Q: The target is a PPOX class F420-dependent oxidoreductase from Actinomycetota: MGITNIASEKYLSFTTYRKDGTPKSTPVWIADLQDGTIGFTSASSSWKVKRLANNSSVLLQPSDARGKVKEGTEPVSATAVASTEDFSRVGGAVQKKYGMQFKAIMVFGKLMKLLGRGSGTDTAIIVTPL

The starting binder is a nanobody, numbered sequentially along its chain: EVQLAESGGGLVEPGGSLRLSCAASGRTDRRYIMGWGRQAPGKQRELVATIILDRITYYVDSVKGRFTISRDNAKNTVYLQMNSLKPEDTAVYYCNAYEFDEDGNVLESWGQGTQVTVSS

Computed backbone of the complex, before any changes:
Amino acid sequence: MGITNIASEKYLSFTTYRKDGTPKSTPVWIADLQDGTIGFTSASSSWKVKRLANNSSVLLQPSDARGKVKEGTEPVSATAVASTEDFSRVGGAVQKKYGMQFKAIMVFGKLMKLLGRGSGTDTAIIVTPL
Amino acid sequence: EVQLAESGGGLVEPGGSLRLSCAASGRTDRRYIMGWGRQAPGKQRELVATIILDRITYYVDSVKGRFTISRDNAKNTVYLQMNSLKPEDTAVYYCNAYEFDEDGNVLESWGQGTQVTVSS
């Protein structure tokens, strides 16, 4: 099992899949949403969001800050959906957990958006463990 | 991958000052956010100060007004000027950096740390 354990992790490796089944993994900054789901924020233009539109099946696994999975842990199967409607709620939960680290990321993202470099962080990804 | 090397730690009396340095090498073209964290014995690591690009700074309340983060991009170096040091500031101080890939995924790196001890 490990659903409650995974919600307490600081970083998870989050795996989405290309149409051809190729896994793509990145570390994510998750928050427990207190309803059996976890969430993190992302740019709606990112490839992980595009991949979720084709395939909502994902893997989560405890990792370090660069995405190296922790030895002795097992991946957790889940489904994930992008939700712009939940961005503020999920962003607030992530902000509470990560504090100044998350604030710095959001400020940087807003600056890049003002300079015409990307859309910034503007969607939530809500993950429901199976 | 960025490499981070901290220096400037040491033993100092309460009320004293130290200046920490963090030299960055490797992939330096994507380090837009850097900062300092610290870990006291028996405690979790906490972020202390953050600098975005070379001008926007954030501090935790416990060090605000006493610590100053700054950056010299020509030297790929970030500094932490620590004034009015207190015994509570005793910790291993770590430099960190956030790298962003082309998809906007965030990768966080930490150095090996430098010891700061504030004691009479």

Where does it sit?

A: All structures and binding effects here come from computation rather than experiment. The binder's CDR1 and CDR2 cover a largely hydrophobic target helix bearing Met100, Ala104, Ile105, Val107 and Phe108. CDR3 shares that helix and reaches the target's Trp29 and polar groups on Tyr11, Lys48, Arg66 and Gln101.

Q: What do I52A, E99M, L107I and S109V do in the first trial?

A: They are predicted to impair binding severely. Binder Ile52 originally touches the target's Ala104, Val107 and Phe108, while binder Glu99, Leu107 and Ser109 all engage target Arg66. The mutant cannot be placed reliably, perhaps because it gives up hydrophobic bulk, a salt bridge and a hydrogen bond together.

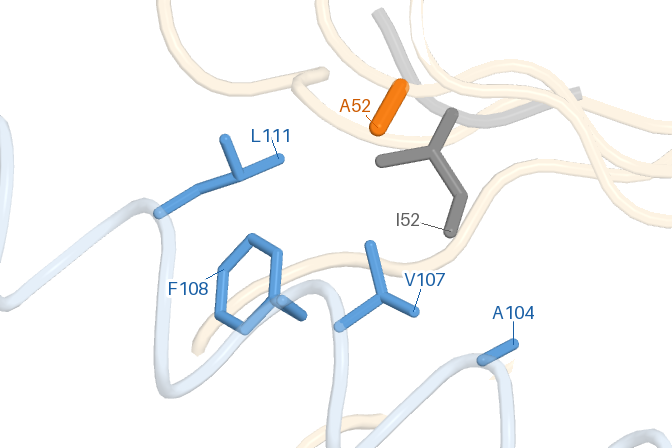
I52A near target Ala104, Val107 and Phe108, with the old side chain gray, the new orange and target residues blue. In every panel, a dashed line is a polar contact in that particular model; the description keeps to bonds found in a majority of the models.

Q: What about Y58G with D103Y?

A: This pair is also predicted to impair binding greatly, leaving no dependable pose. Glycine removes the ring resting on target Met100 and Lys103. Tyrosine may fit poorly where binder Asp103 meets target Ser46 and hydrogen-bonds to the backbone of target Trp47. The starting design stays.

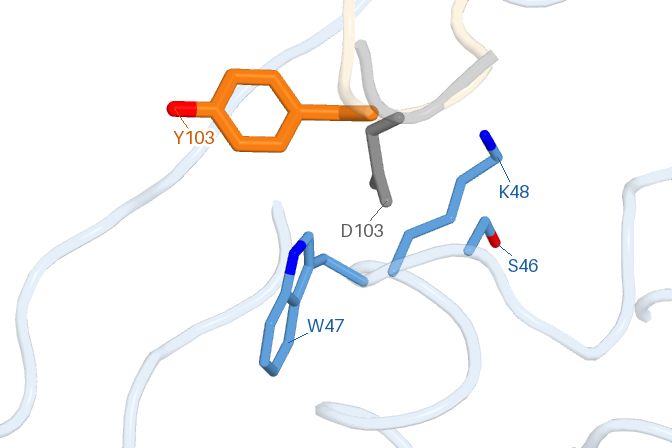
D103Y beside target Ser46, Trp47 and Lys48.

Q: And Y32G with L107Y?

A: Together they are predicted to improve binding, giving a new running best. Binder Tyr107 keeps leucine's partners, target Pro27 and Arg66, and its ring may offer them a broader surface. Binder Gly32 only grazes target Phe108, but the binder's Leu53 now reaches that ring. Either mutation could be responsible.

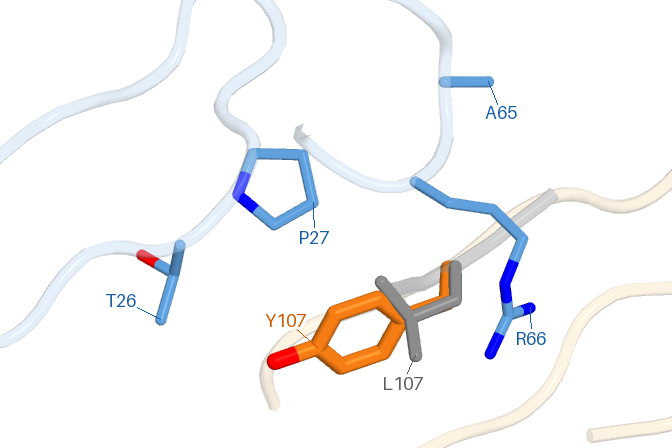
L107Y beside target Pro27 and Arg66.

Q: How do F100W and Y107Q fare?

A: They are predicted to impair binding and are dropped. Tryptophan still touches target Ile105 and Phe108, and glutamine even adds a hydrogen bond to target Arg66. The contacts don't explain the decline.

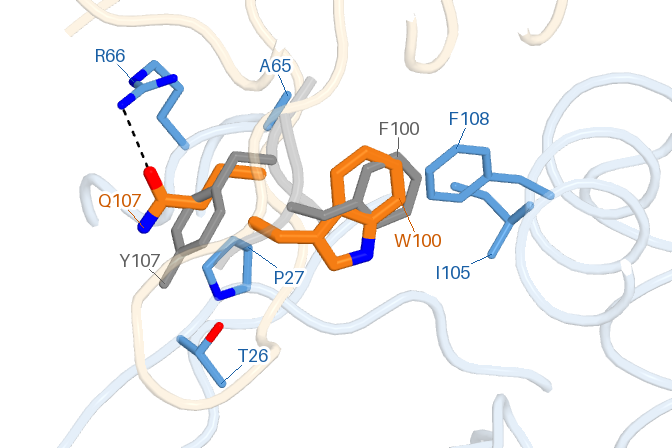
Y107Q and F100W with target Pro27, Arg66, Ile105 and Phe108.

Q: What comes of I33V, I52V and Y58F?

A: This trio is predicted to improve binding and is carried forward. Binder Val33 lets go of target Ala104 and Ile105, and binder Val52 of target Val107. In exchange, binder Phe58 adds target Ala104, Ile56 picks up target Val107, and Tyr98 packs against target Gln101. Modest trimming may let neighboring side chains settle onto the helix.

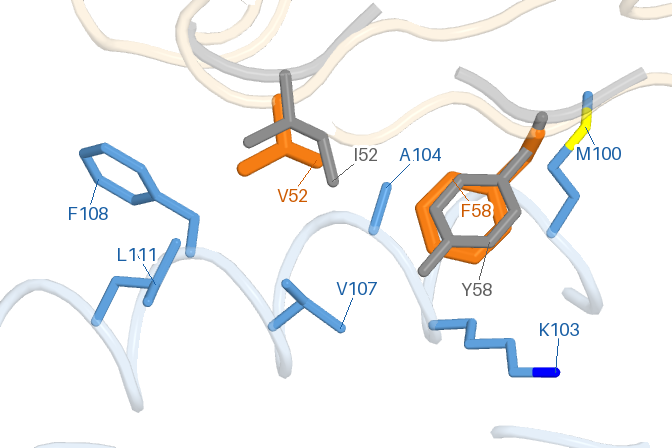
I52V and Y58F along target Met100, Lys103, Ala104, Val107 and Phe108.

Q: And R31I with V106I?

A: Predicted binding is essentially unchanged, so neither is kept. Binder position 31 has no lasting contact in either form. Binder Ile106 keeps target Ile105 and adds Trp29, without evident benefit.

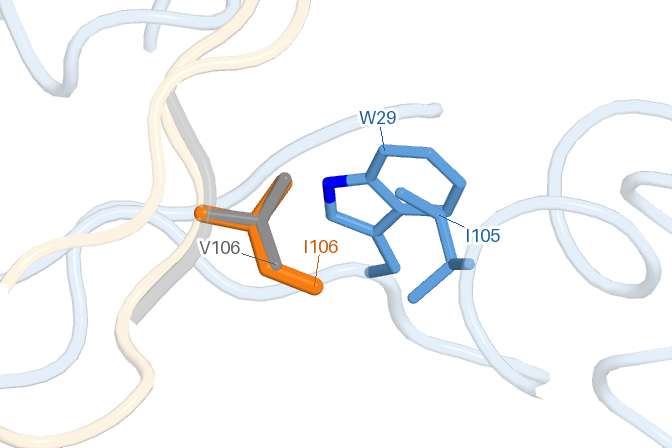
V106I near target Trp29 and Ile105.

Q: What happens with V33L, V52A and E99D?

A: They are predicted to impair binding sharply. Binder Leu33 gains target Ala104 and Ile105, and Asp99 preserves the salt bridge to target Arg66. However, binder Ala52 nearly leaves the helix, and Leu53 loses target Phe108. Alanine may be too small here, although both trials containing it include other mutations.

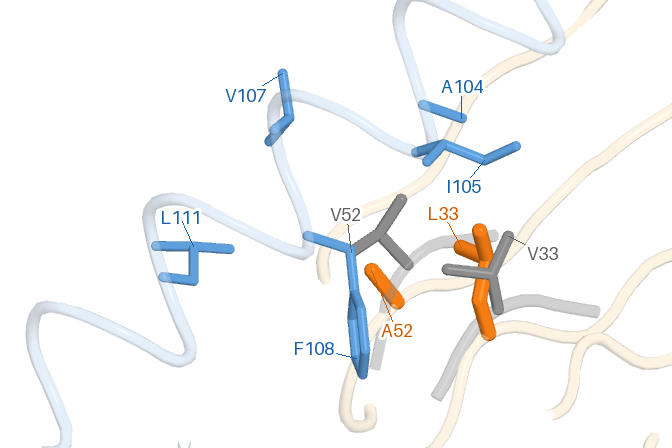
V33L and V52A facing target Ala104, Ile105 and Phe108.

Q: How about G32R, F58I and F100M?

A: The set is predicted to impair binding. Binder Arg32 reaches target Phe108 but sits near target Arg117, where like charges probably repel. The new methionine lacks phenylalanine's contact with target Ile105, while binder Ile58 retains its predecessor's partners.

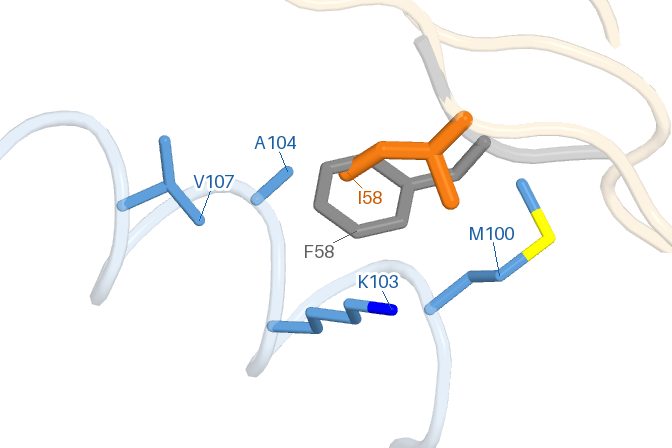
F58I near target Met100, Lys103 and Ala104.

Q: What do G32Y, I56P and E108W do?

A: They are predicted to impair binding heavily, and no reliable placement emerges. Binder Glu108 hydrogen-bonds to target Tyr11 and Gln101, a role tryptophan is unlikely to fill. Proline replaces a side chain touching target Val107 and might also distort CDR2.

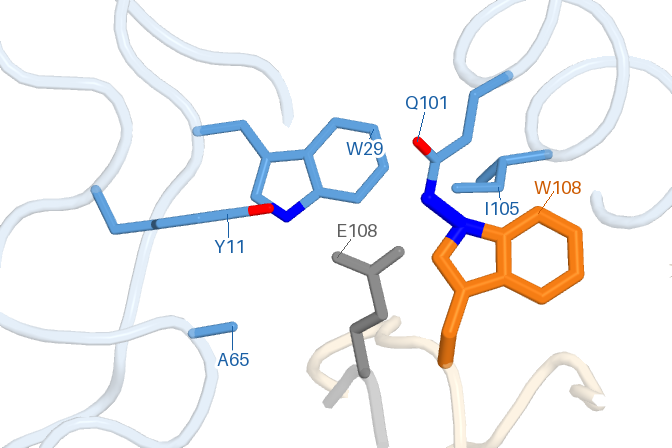
E108W among target Tyr11, Trp29, Ala65 and Gln101.

Q: And Y98W with S109R?

A: These too are predicted to impair binding greatly. Binder Trp98 still lies against target Trp29, Gln101 and Ile105 but lacks tyrosine's hydrogen bond to Gln101. Binder Arg109 trades serine's hydrogen bond with target Arg66 for a nearby positive charge, and binder Tyr107 loses that arginine too. Repulsion is a plausible contributor.

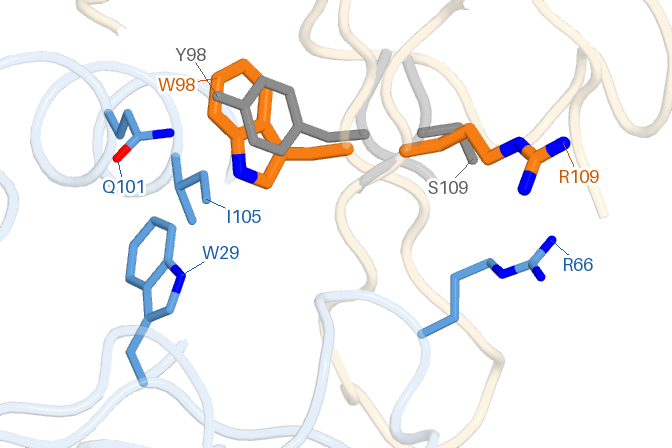
Y98W and S109R with target Trp29, Arg66, Gln101 and Ile105.

Q: What about R31I, I56V, Y98L and G104N?

A: The combination is predicted to improve binding and becomes the running best. Binder Leu98 keeps target Trp29 and Ile105 while giving up Gln101, so tyrosine's hydrogen bond appears dispensable. Binder Val56 still touches target Val107, now joined by the binder's Phe58, and framework Val60 gains target Met100. Binder Val33 switches from target Phe108 to Ala104. Binder Ile31 has no steady partner, and Asn104 just brushes target Ala43. The gain may reflect repacking along the helix, but no single mutation can be credited.

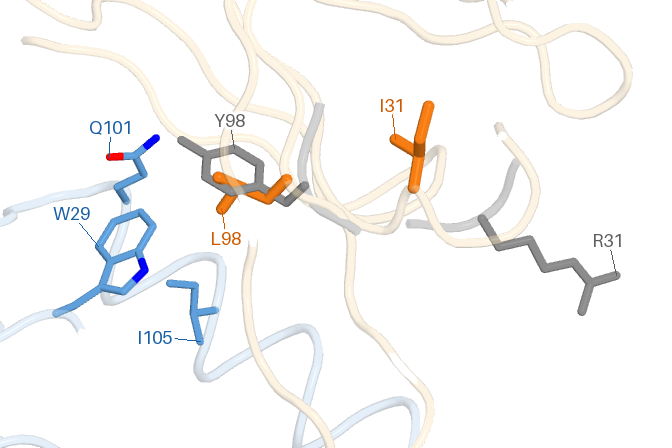
Y98L and R31I, shown with target Trp29, Gln101 and Ile105.

Q: How do L53Y and Y107V compare with that?

A: They are predicted to impair binding. Binder Tyr53 adds target Met112 to Phe108 and Leu111, but binder Val107 loses target Pro27 and holds only Arg66. Valine may be too short to span both.

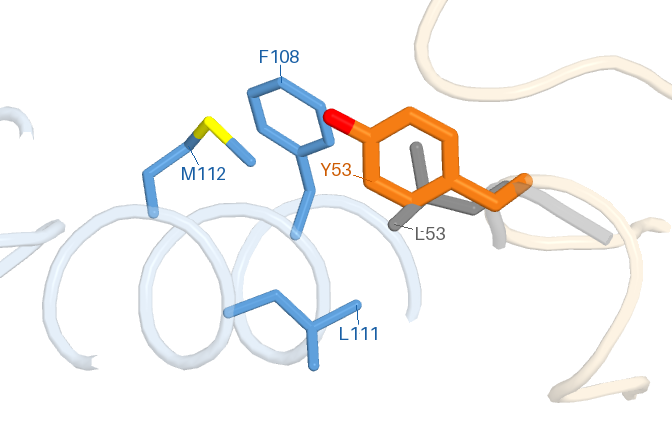
L53Y beside target Phe108, Leu111 and Met112.

Q: And L53I, N104G and N105S?

A: Binding is predicted to stay about level, so the running best stands. Binder Ile53 retains target Phe108 and Leu111. Serine, like asparagine, touches target Thr26 and hydrogen-bonds to Lys48, and glycine gives up only a faint contact with target Ala43.

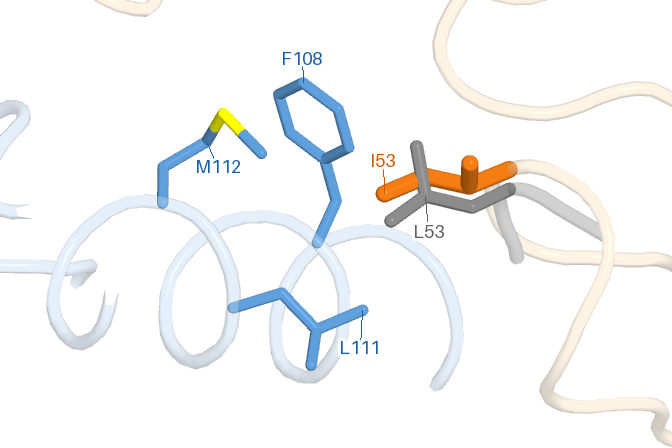
L53I near target Phe108, Leu111 and Met112.

Q: What follows from T50M, N104Q and Y107W?

A: Again, predicted binding hardly moves, and none is kept. Methionine adds target Gln101, glutamine hydrogen-bonds to the backbone of target Arg117, and tryptophan adds target Thr26, while binder Leu47 loses target Met100. Extra contacts need not make a better design.

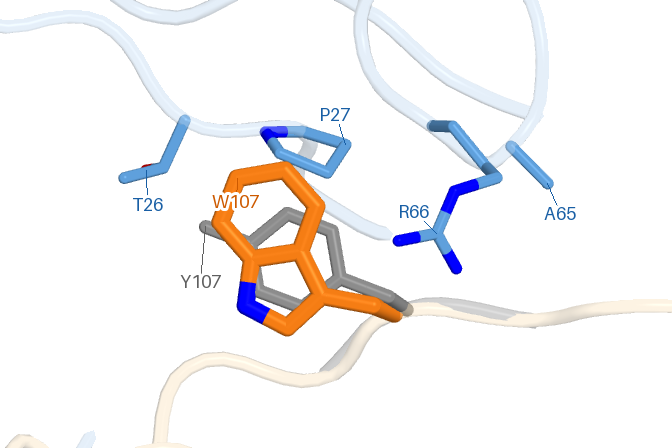
Y107W beside target Thr26, Pro27 and Arg66.

Q: What about V33A, L53E and E108Y?

A: These mutations are predicted to impair binding, and the pose shifts. Binder Glu53 forms a salt bridge with target Arg117 but abandons Phe108 and Leu111. Binder Tyr108 loses glutamate's hydrogen bonds to target Tyr11 and Gln101, and Ala33 moves from target Ala104 to Phe108. The new contacts apparently fail to replace the old ones.

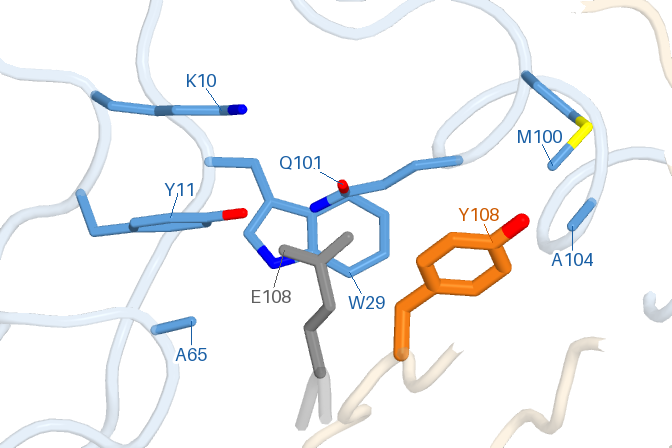
E108Y among target Tyr11, Trp29, Gln101 and Ala104.

Q: And L98I with Y107F?

A: They are predicted to leave binding much the same and are not adopted. Binder Ile98 keeps target Trp29 and Ile105 and adds Gln101. Binder Phe107 still spans target Pro27 and Arg66, suggesting that tyrosine's hydroxyl matters little.

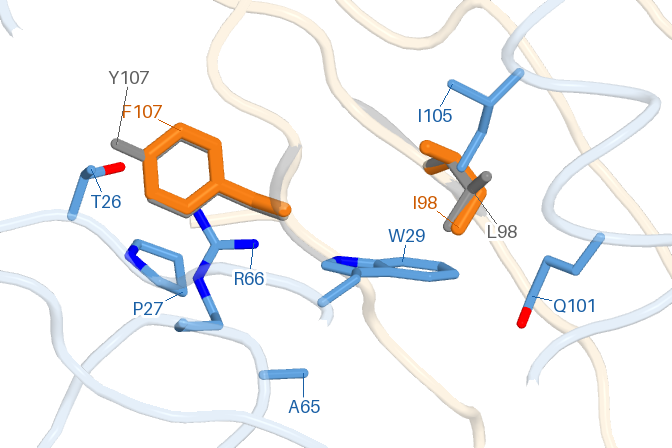
Y107F and L98I with target Pro27, Trp29, Arg66 and Ile105.

Q: Which design is best overall?

A: The one carrying R31I, Y32G, I33V, I52V, I56V, Y58F, Y98L, G104N and L107Y. Together these are predicted to improve binding greatly over the start, with a confidently modelled interface. Its sequence is: EVQLAESGGGLVEPGGSLRLSCAASGRTDRIGVMGWGRQAPGKQRELVATIVLDRVTFYVDSVKGRFTISRDNAKNTVYLQMNSLKPEDTAVYYCNALEFDEDNNVYESWGQGTQVTVSS

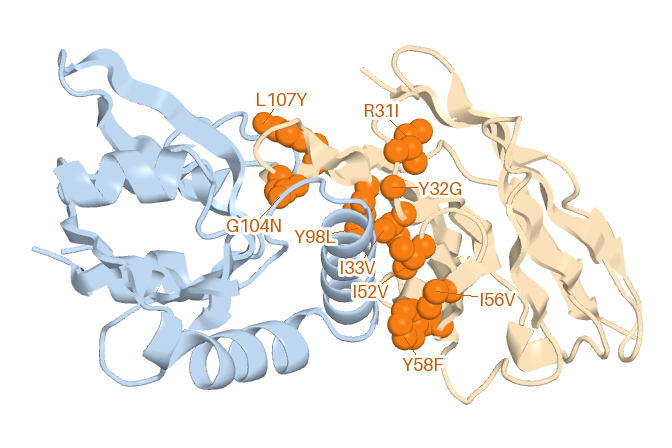
The final complex, with the target pale blue, the binder pale orange and side chains differing from the start as orange spheres.

Q: What does this target want from a binder?

A: The predictions favor hydrophobic cover for the target helix from Met100 to Leu111. On the binder, that means moderate aliphatic side chains at 33, 52, 53 and 56, phenylalanines at 58 and 100, and support from framework Leu47 and Val60. Leucine or isoleucine at binder 98 suits target Trp29 and Ile105, and an aromatic ring at binder 107 suits target Pro27 and Arg66.

They also favor keeping the polar anchors: binder Glu99 and Ser109 on target Arg66, Glu108 on target Tyr11 and Gln101, Asp103 on the target's Trp47 backbone, and asparagine or serine at 105 on target Lys48.

Because the mutations come in groups, the cautions are inferences. In the binder, the predictions argue against positive charge near target Arg66 or Arg117, alanine at 52, valine or glutamine at 107, and bulky aromatics in place of Asp103 or Glu108.